Engineer: The target is an RTX toxin-activating lysine-acyltransferase from Enterobacterales, possibly one domain of it: MSEWQQRILPSFELNQFCYYEDEHGHPIAFCNWAFLSEQNRDELLSGERELIHTDWRSGPHIFFPEMIAPFGHGREVARDLRRRVFLPWKGQKACTVRGKLDVQNNRCIRQVQWFFV

The starting design is a 94-residue minibinder: REAEILAEALSALEAVGRGELDEAEAEAIVSELLDRFFDESRVLIYIAAAINKASGGFSEEQRRRVLSVARSVFERLESSSSSSELVRRLRRLQ

Predicted starting complex, target first:
């Protein structure tokens, strides 16, 4: 199955996403999240495998597959996530995986990021 | 401009939800309108907006039809993307 089918469509089916508009109605950001078991989270963070549909409600651990704000609204999105969307989970640990471009070797280096909601 | 593209995509998704347009016709219309964007992050944001707006007020069955079209659009965009594998991976870094 395609990467889009595994990383995007489950969030729409489960309503585990947010999208954001500016004051003129233009879409500016999208993010989604999965609730993972400890085992599934550890496997995904290690890079052993990619996310699959059955991971998305497998446990209590918050993971963000996509956090997209290409027009500079990342701080506002993070604020809304903490103050509204994840308020019931306040103080819980969450994670995502960011890639970092290694220009010298023309490859992507995985970087696990941990934070609190 | 982008608002017009979104409105046309939303109209097609609403029509398929109401049973006024079949899923293949809606997929073709939405995909063609969204193919104008090379930035997959912007395409994803617009698709999410269309799904969110079209799903408002629909029954579960109507919403399921809209999501079926969205799935087909995602599959088409992935297969027709001219973006490099590296550009797709960089998209997740934002």
């Amino acid at each position: 199955m395609s990467e889009w089918q595994q990383r995007i469509l489950p969030s729409f089916e489960l309503n585990q996403f947010c999208y954001y508009e500016d004051e003129h109605g233009h879409p500016i950001a999208f993010c989604n999240w999965a609730f993972l078991s400890e085992q599934n989270r550890d496997e995904l963070l290690s890079g052993e495998r990619e996310l699959i549909h059955t991971d998305w409600r497998s446990g209590p651990h918050i993971f963000f597959p996509e956090m997209i704000a290409p027009f500079g609204h990342g701080r506002e999105v993070a604020r809304d996530l903490r103050r509204r969307v994840f308020l019931p989970w306040k103080g819980q640990k969450a994670c995502t995986v960011r890639g970092k471009l290694d220009v010298q070797n023309n490859r992507c280096i995985r970087q696990v990021q941990w934070f609190f909601v | 401009r982008e608002a017009e593209i979104l409105a046309e995509a939303l109209s097609a998704l609403e029509a398929v939800g109401r049973g006024e347009l079949d899923e293949a016709e809606a997929e073709a219309i939405v995909s063609e309108l969204l193919d104008r964007f090379f930035d997959e992050s912007r395409v994803l944001i617009y698709i999410a907006a269309a799904i969110n707006k079209a799903s408002g007020g629909f029954s579960e069955e109507q919403r399921r039809r809209v999501l079926s079209v969205a799935r087909s659009v995602f599959e088409r965009l992935e297969s027709s993307s001219s973006s490099s594998e590296l550009v797709r991976r960089l998209r997740r870094l934002q």

What is the site like?

Analyst: Binder helices 3 and 4 cover a largely hydrophobic patch including target W4, I8, F12, Y19, P27, F30 and I68, with charged residues around it. All structures and effects on binding here are computed, not measured.

Engineer: What about N52->P, E78->M and L90->K? In the binder, N52 touches target Y19, E78 hydrogen-bonds to S2, and L90 contacts L101.

Analyst: The calculation disfavors this candidate and finds no reliable pose. Proline may disrupt helix 3, but the three effects cannot be separated.

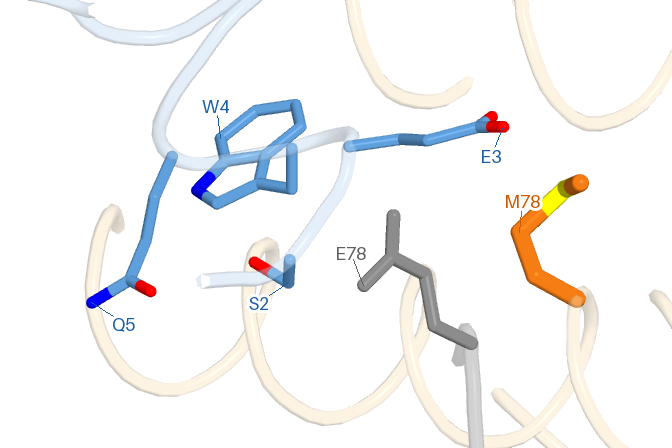
E78->M near target S2, E3, W4 and Q5, with the old side chain gray, the new one orange and target residues blue. Only one of the repeated predictions is pictured each time, with dashes for its possible hydrogen bonds; a bond that most other predictions lack is treated as absent in the text.

Engineer: And E78->V alone, at that hydrogen bond to target S2?

Analyst: Computed binding goes down, with the pose uncertain. Valine cannot make that side-chain bond and suits helices poorly.

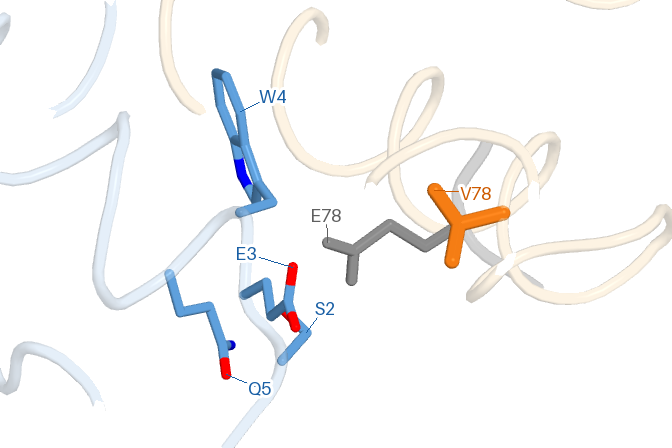
E78->V beside target S2 through Q5.

Engineer: Take L44->H and A48->S in helix 3. L44 lies against target W4, I8, F12, F30 and I68, and A48 against F12 and F30.

Analyst: The pair is predicted to bind more weakly. No dependable placement emerges, but both changes add polarity to a hydrophobic patch, a likely cost.

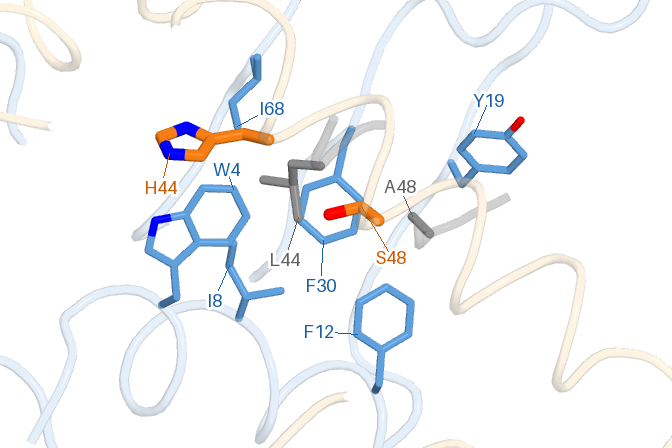
L44->H and A48->S among target W4, I8, F12 and F30.

Engineer: How about A48->D, A49->K and L93->R? The alanines touch target F12, F30 and Y19, while loop residue L93 meets R98, G99 and K100.

Analyst: They are disfavored, and the pose is unresolved. Charges against aromatic rings may be hard to bury, and arginine could repel target R98 and K100.

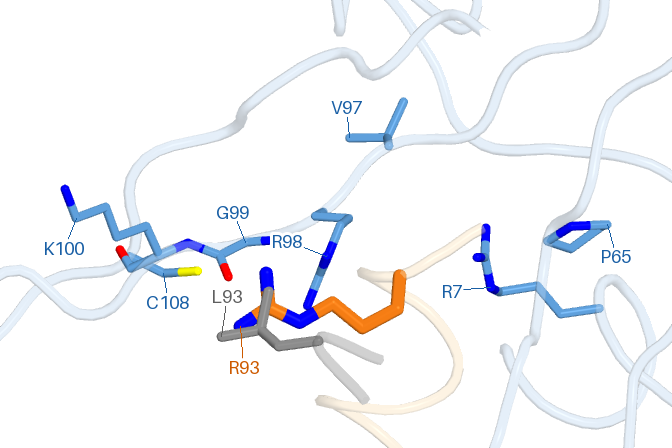
L93->R overlaid on the lead's pose, near target R98, G99 and K100.

Engineer: What does K53->A do? That helix 3 lysine forms a salt bridge with target E21.

Analyst: Predicted binding weakens, with no trustworthy pose. Since this is the only change, the charge pair probably matters.

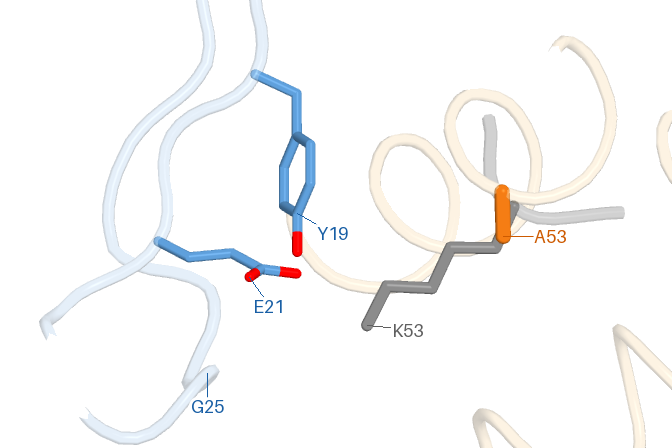
K53->A near target Y19 and E21.

Engineer: Consider Y46->N, L86->F and R91->S. Y46 rests on target P27, L86 touches L101, and R91 has no regular partner.

Analyst: Computed binding is essentially unchanged, so the current lead stays. N46 only grazes P27, and neither F86 nor S91 keeps a contact, suggesting the old contacts are dispensable.

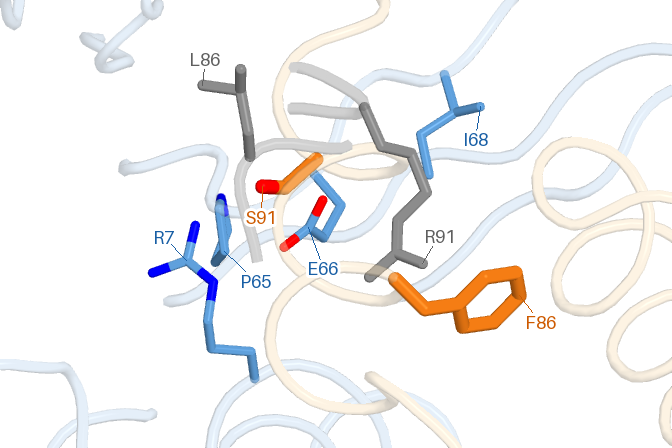
R91->S and L86->F, with the old binder overlaid on the candidate's pose, near target R7, P65, E66 and I68.

Engineer: And K53->Y, L67->F and R92->Q? K53 pairs with target E21, and L67 in helix 4 touches E13. R92 bridges to E3 and E66 but sits near positive R7.

Analyst: This combination is disfavored by the calculation. Its placement is unclear, though losing the E21 bridge would fit the K53->A result.

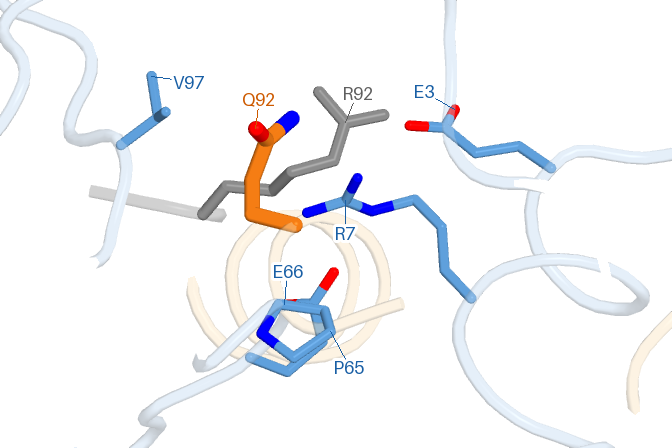
R92->Q overlaid on the lead's pose, near target E3, R7 and E66.

Engineer: What of I45->R with L93->I? I45 covers target P27, A29 and P70, and L93 lies along R98 to K100.

Analyst: Computed binding falls, without a settled pose. A long, charged residue on that nonpolar surface is the likelier cause, though neither change is isolated.

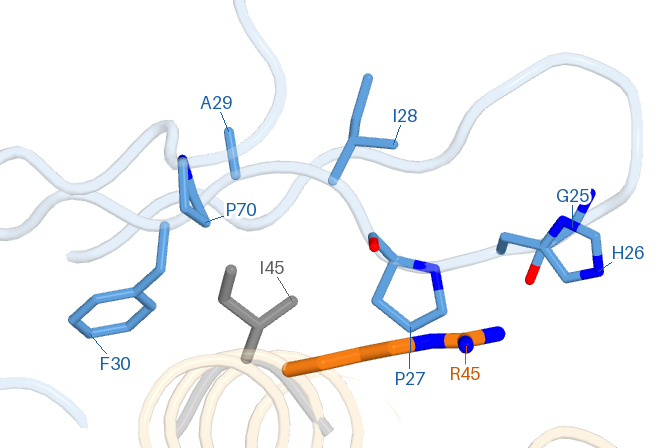
I45->R overlaid on the lead's pose, near target P27, A29 and P70.

Engineer: Suppose L90->D replaces the loop leucine touching target L101.

Analyst: The prediction stays about level, and the change is not kept. D90 brushes target G99, K100, L101 and C108, while binder A70 picks up W4. The leucine seems unnecessary.

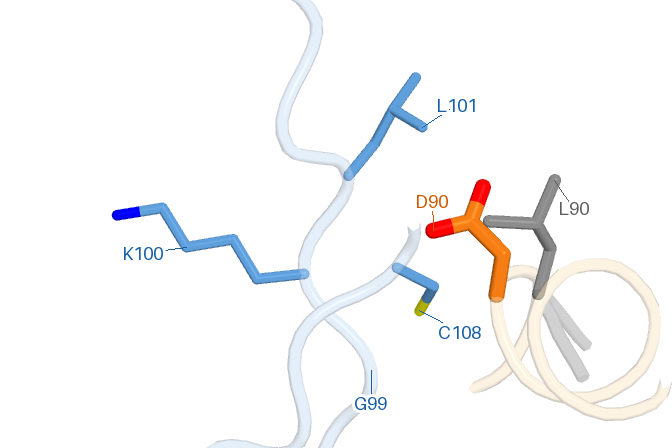
L90->D near target G99, K100, L101 and C108.

Engineer: And L86->F by itself, also at target L101?

Analyst: It is predicted to bind much as the current lead does, though its pose is doubtful. Nothing argues for keeping it.

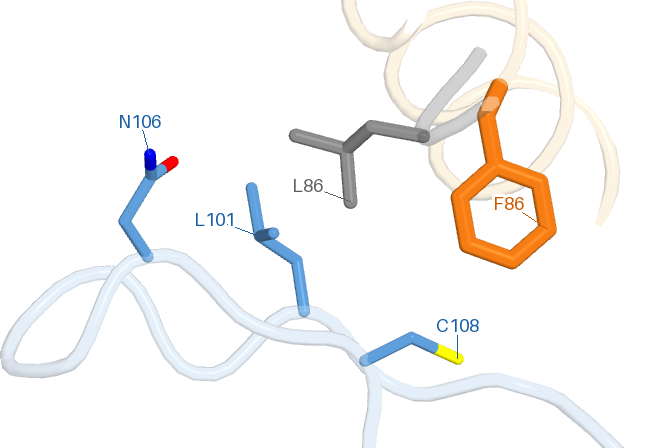
L86->F near target L101, N106 and C108.

Engineer: What about I45->N, A48->I and L93->V? The originals meet the target's P27 patch, its F12 and F30 rings, and R98 to K100, respectively.

Analyst: Weaker binding is predicted, with no firm pose. Asparagine may cover the nonpolar surface poorly, and isoleucine may crowd the rings.

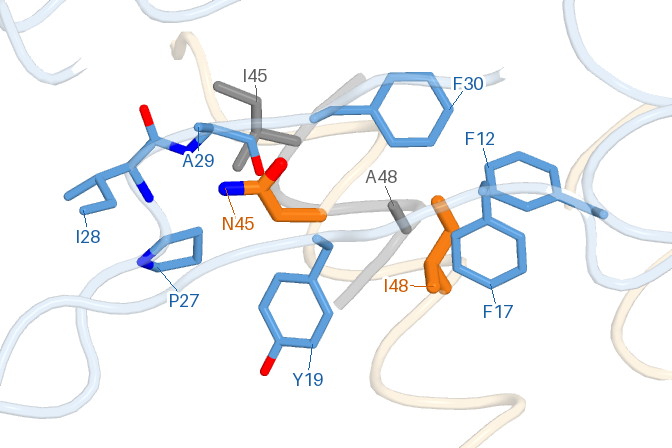
I45->N and A48->I overlaid on the lead's pose, near target F12, P27, A29 and F30.

Engineer: Take I45->A and N52->S, shrinking the residues on target P27, A29 and P70 and on Y19.

Analyst: The calculation disfavors them and leaves the placement uncertain. Lost packing is plausible. Every I45 replacement so far accompanies a decline, though always alongside other changes.

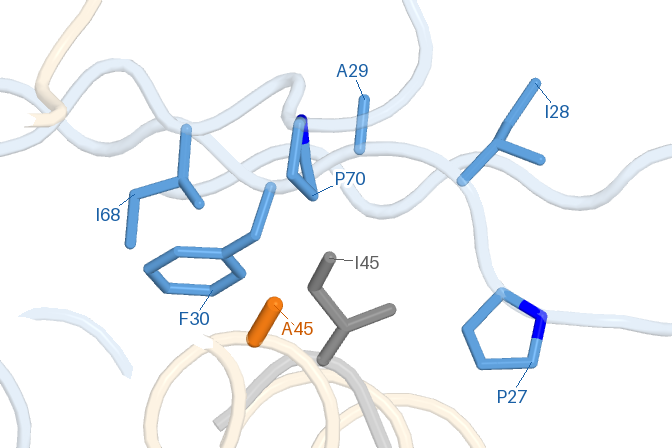
I45->A near target P27, A29 and P70.

Engineer: How does E78->D fare, shortening the helix 4 residue bonded to target S2?

Analyst: Computed binding rises sharply, and this becomes the current lead. D78 nestles against target M1 through W4, hydrogen-bonding to the backbone of E3, W4 and Q5 and to the Q5 side chain. It apparently caps the target helix, whose first backbone NH groups lack partners. Glutamate may be too long for this, and valine and methionine lack the carboxylate.

Elsewhere, binder L77 gains target W4, and R88 and R89 bridge to target E3 and E50, while binder E75 loses its hydrogen bond to Q5.

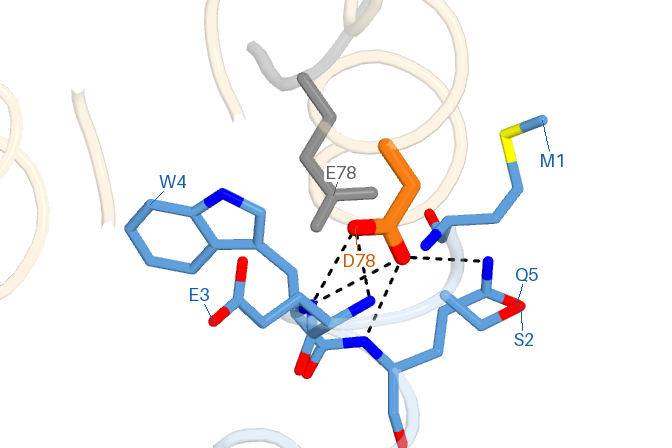
E78->D beside target M1 through Q5.

Engineer: On that lead, what about R42->M and V87->Y? R42 in helix 3 leans on target F71, and loop residue V87 has no lasting contact.

Analyst: The pair is predicted to bind much more tightly, and both carry forward. M42 still meets F71, while Y87 finds no regular partner. Nonpolar methionine may suit the ring better, but the contacts don't explain so large a gain or divide the credit.

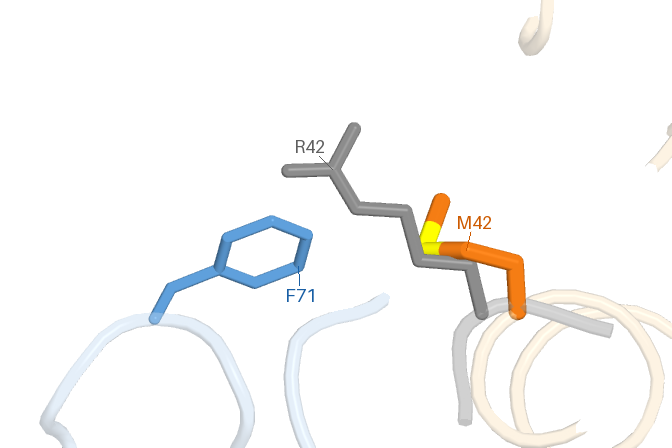
R42->M beside target F71.

Engineer: And S41->M, A48->R and F74->V? S41 grazes target I68, A48 sits on F12 and F30, and F74 in helix 4 spans W4, I8, L9 and F12.

Analyst: Computed binding drops steeply, with no credible pose, so the current lead stands. Arginine probably overfills a tight hydrophobic spot, while valine would give up much of phenylalanine's coverage.

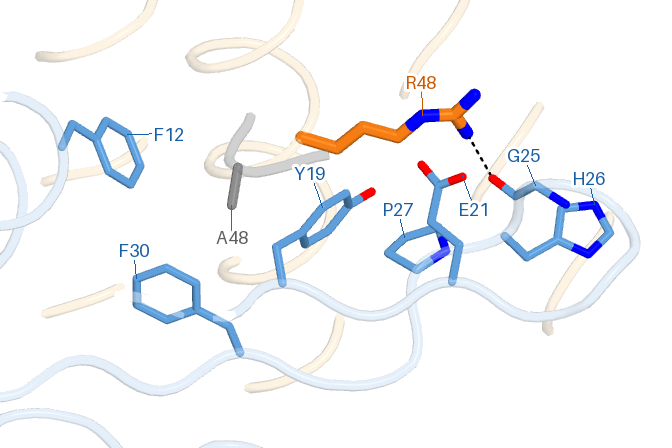
A48->R near target F12, Y19 and F30.

Engineer: What about E40->P, S84->K and R92->F? E40 skims target W4, S84 has no stable contact, and R92 bridges to E3 while close to R7.

Analyst: The calculation favors this candidate, making it the current lead. The pose shifts: F92 lies on target M67, K84 brushes E3, P40 still skims W4, and binder N52 loses a contact with F17. Trading a charge near R7 for hydrophobic packing may help, but no change is isolated.

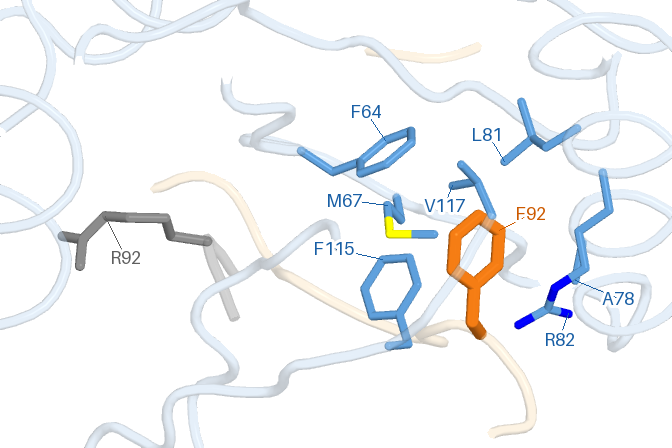
R92->F, with the old binder overlaid on the candidate's pose, near target F64, M67 and L81.

Engineer: Which design is best overall?

Analyst: That one, carrying E40->P, R42->M, E78->D, S84->K, V87->Y and R92->F. Its interface is confidently modelled, and it is predicted to bind far more tightly than the start: REAEILAEALSALEAVGRGELDEAEAEAIVSELLDRFFDPSMVLIYIAAAINKASGGFSEEQRRRVLSVARSVFERLDSSSSSKELYRRLRFLQ

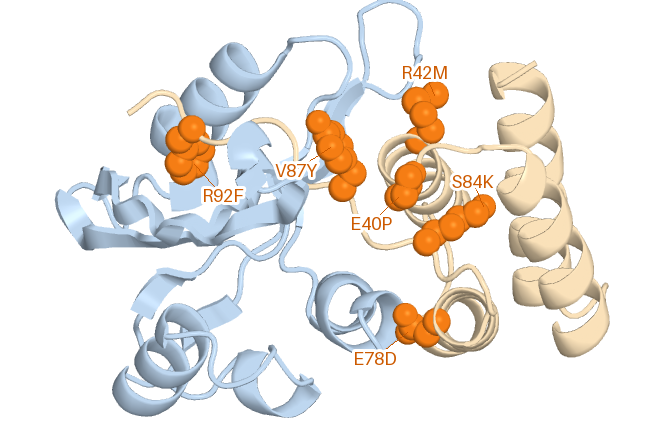
The final complex, with the target pale blue, the binder pale orange and side chains differing from the start as orange spheres.

Engineer: So what does this target want from a binder?

Analyst: The predictions favor aspartate at binder 78, capping the target's first helix, and lysine at 53, opposite target E21. These single changes give the clearest evidence.

Grouped changes suggest keeping hydrophobic L44, I45 and F74 over target W4, I8, F12, P27 and F30, with small alanines at 48 and 49. Methionine at 42 and phenylalanine at 92 belong to favored combinations, meeting target F71 and M67. Loop positions 86 and 90 appear tolerant in the starting design.

The predictions argue against charged or polar residues in the hydrophobic center, bulk at 48, and losing the carboxylate at 78 or the lysine at 53.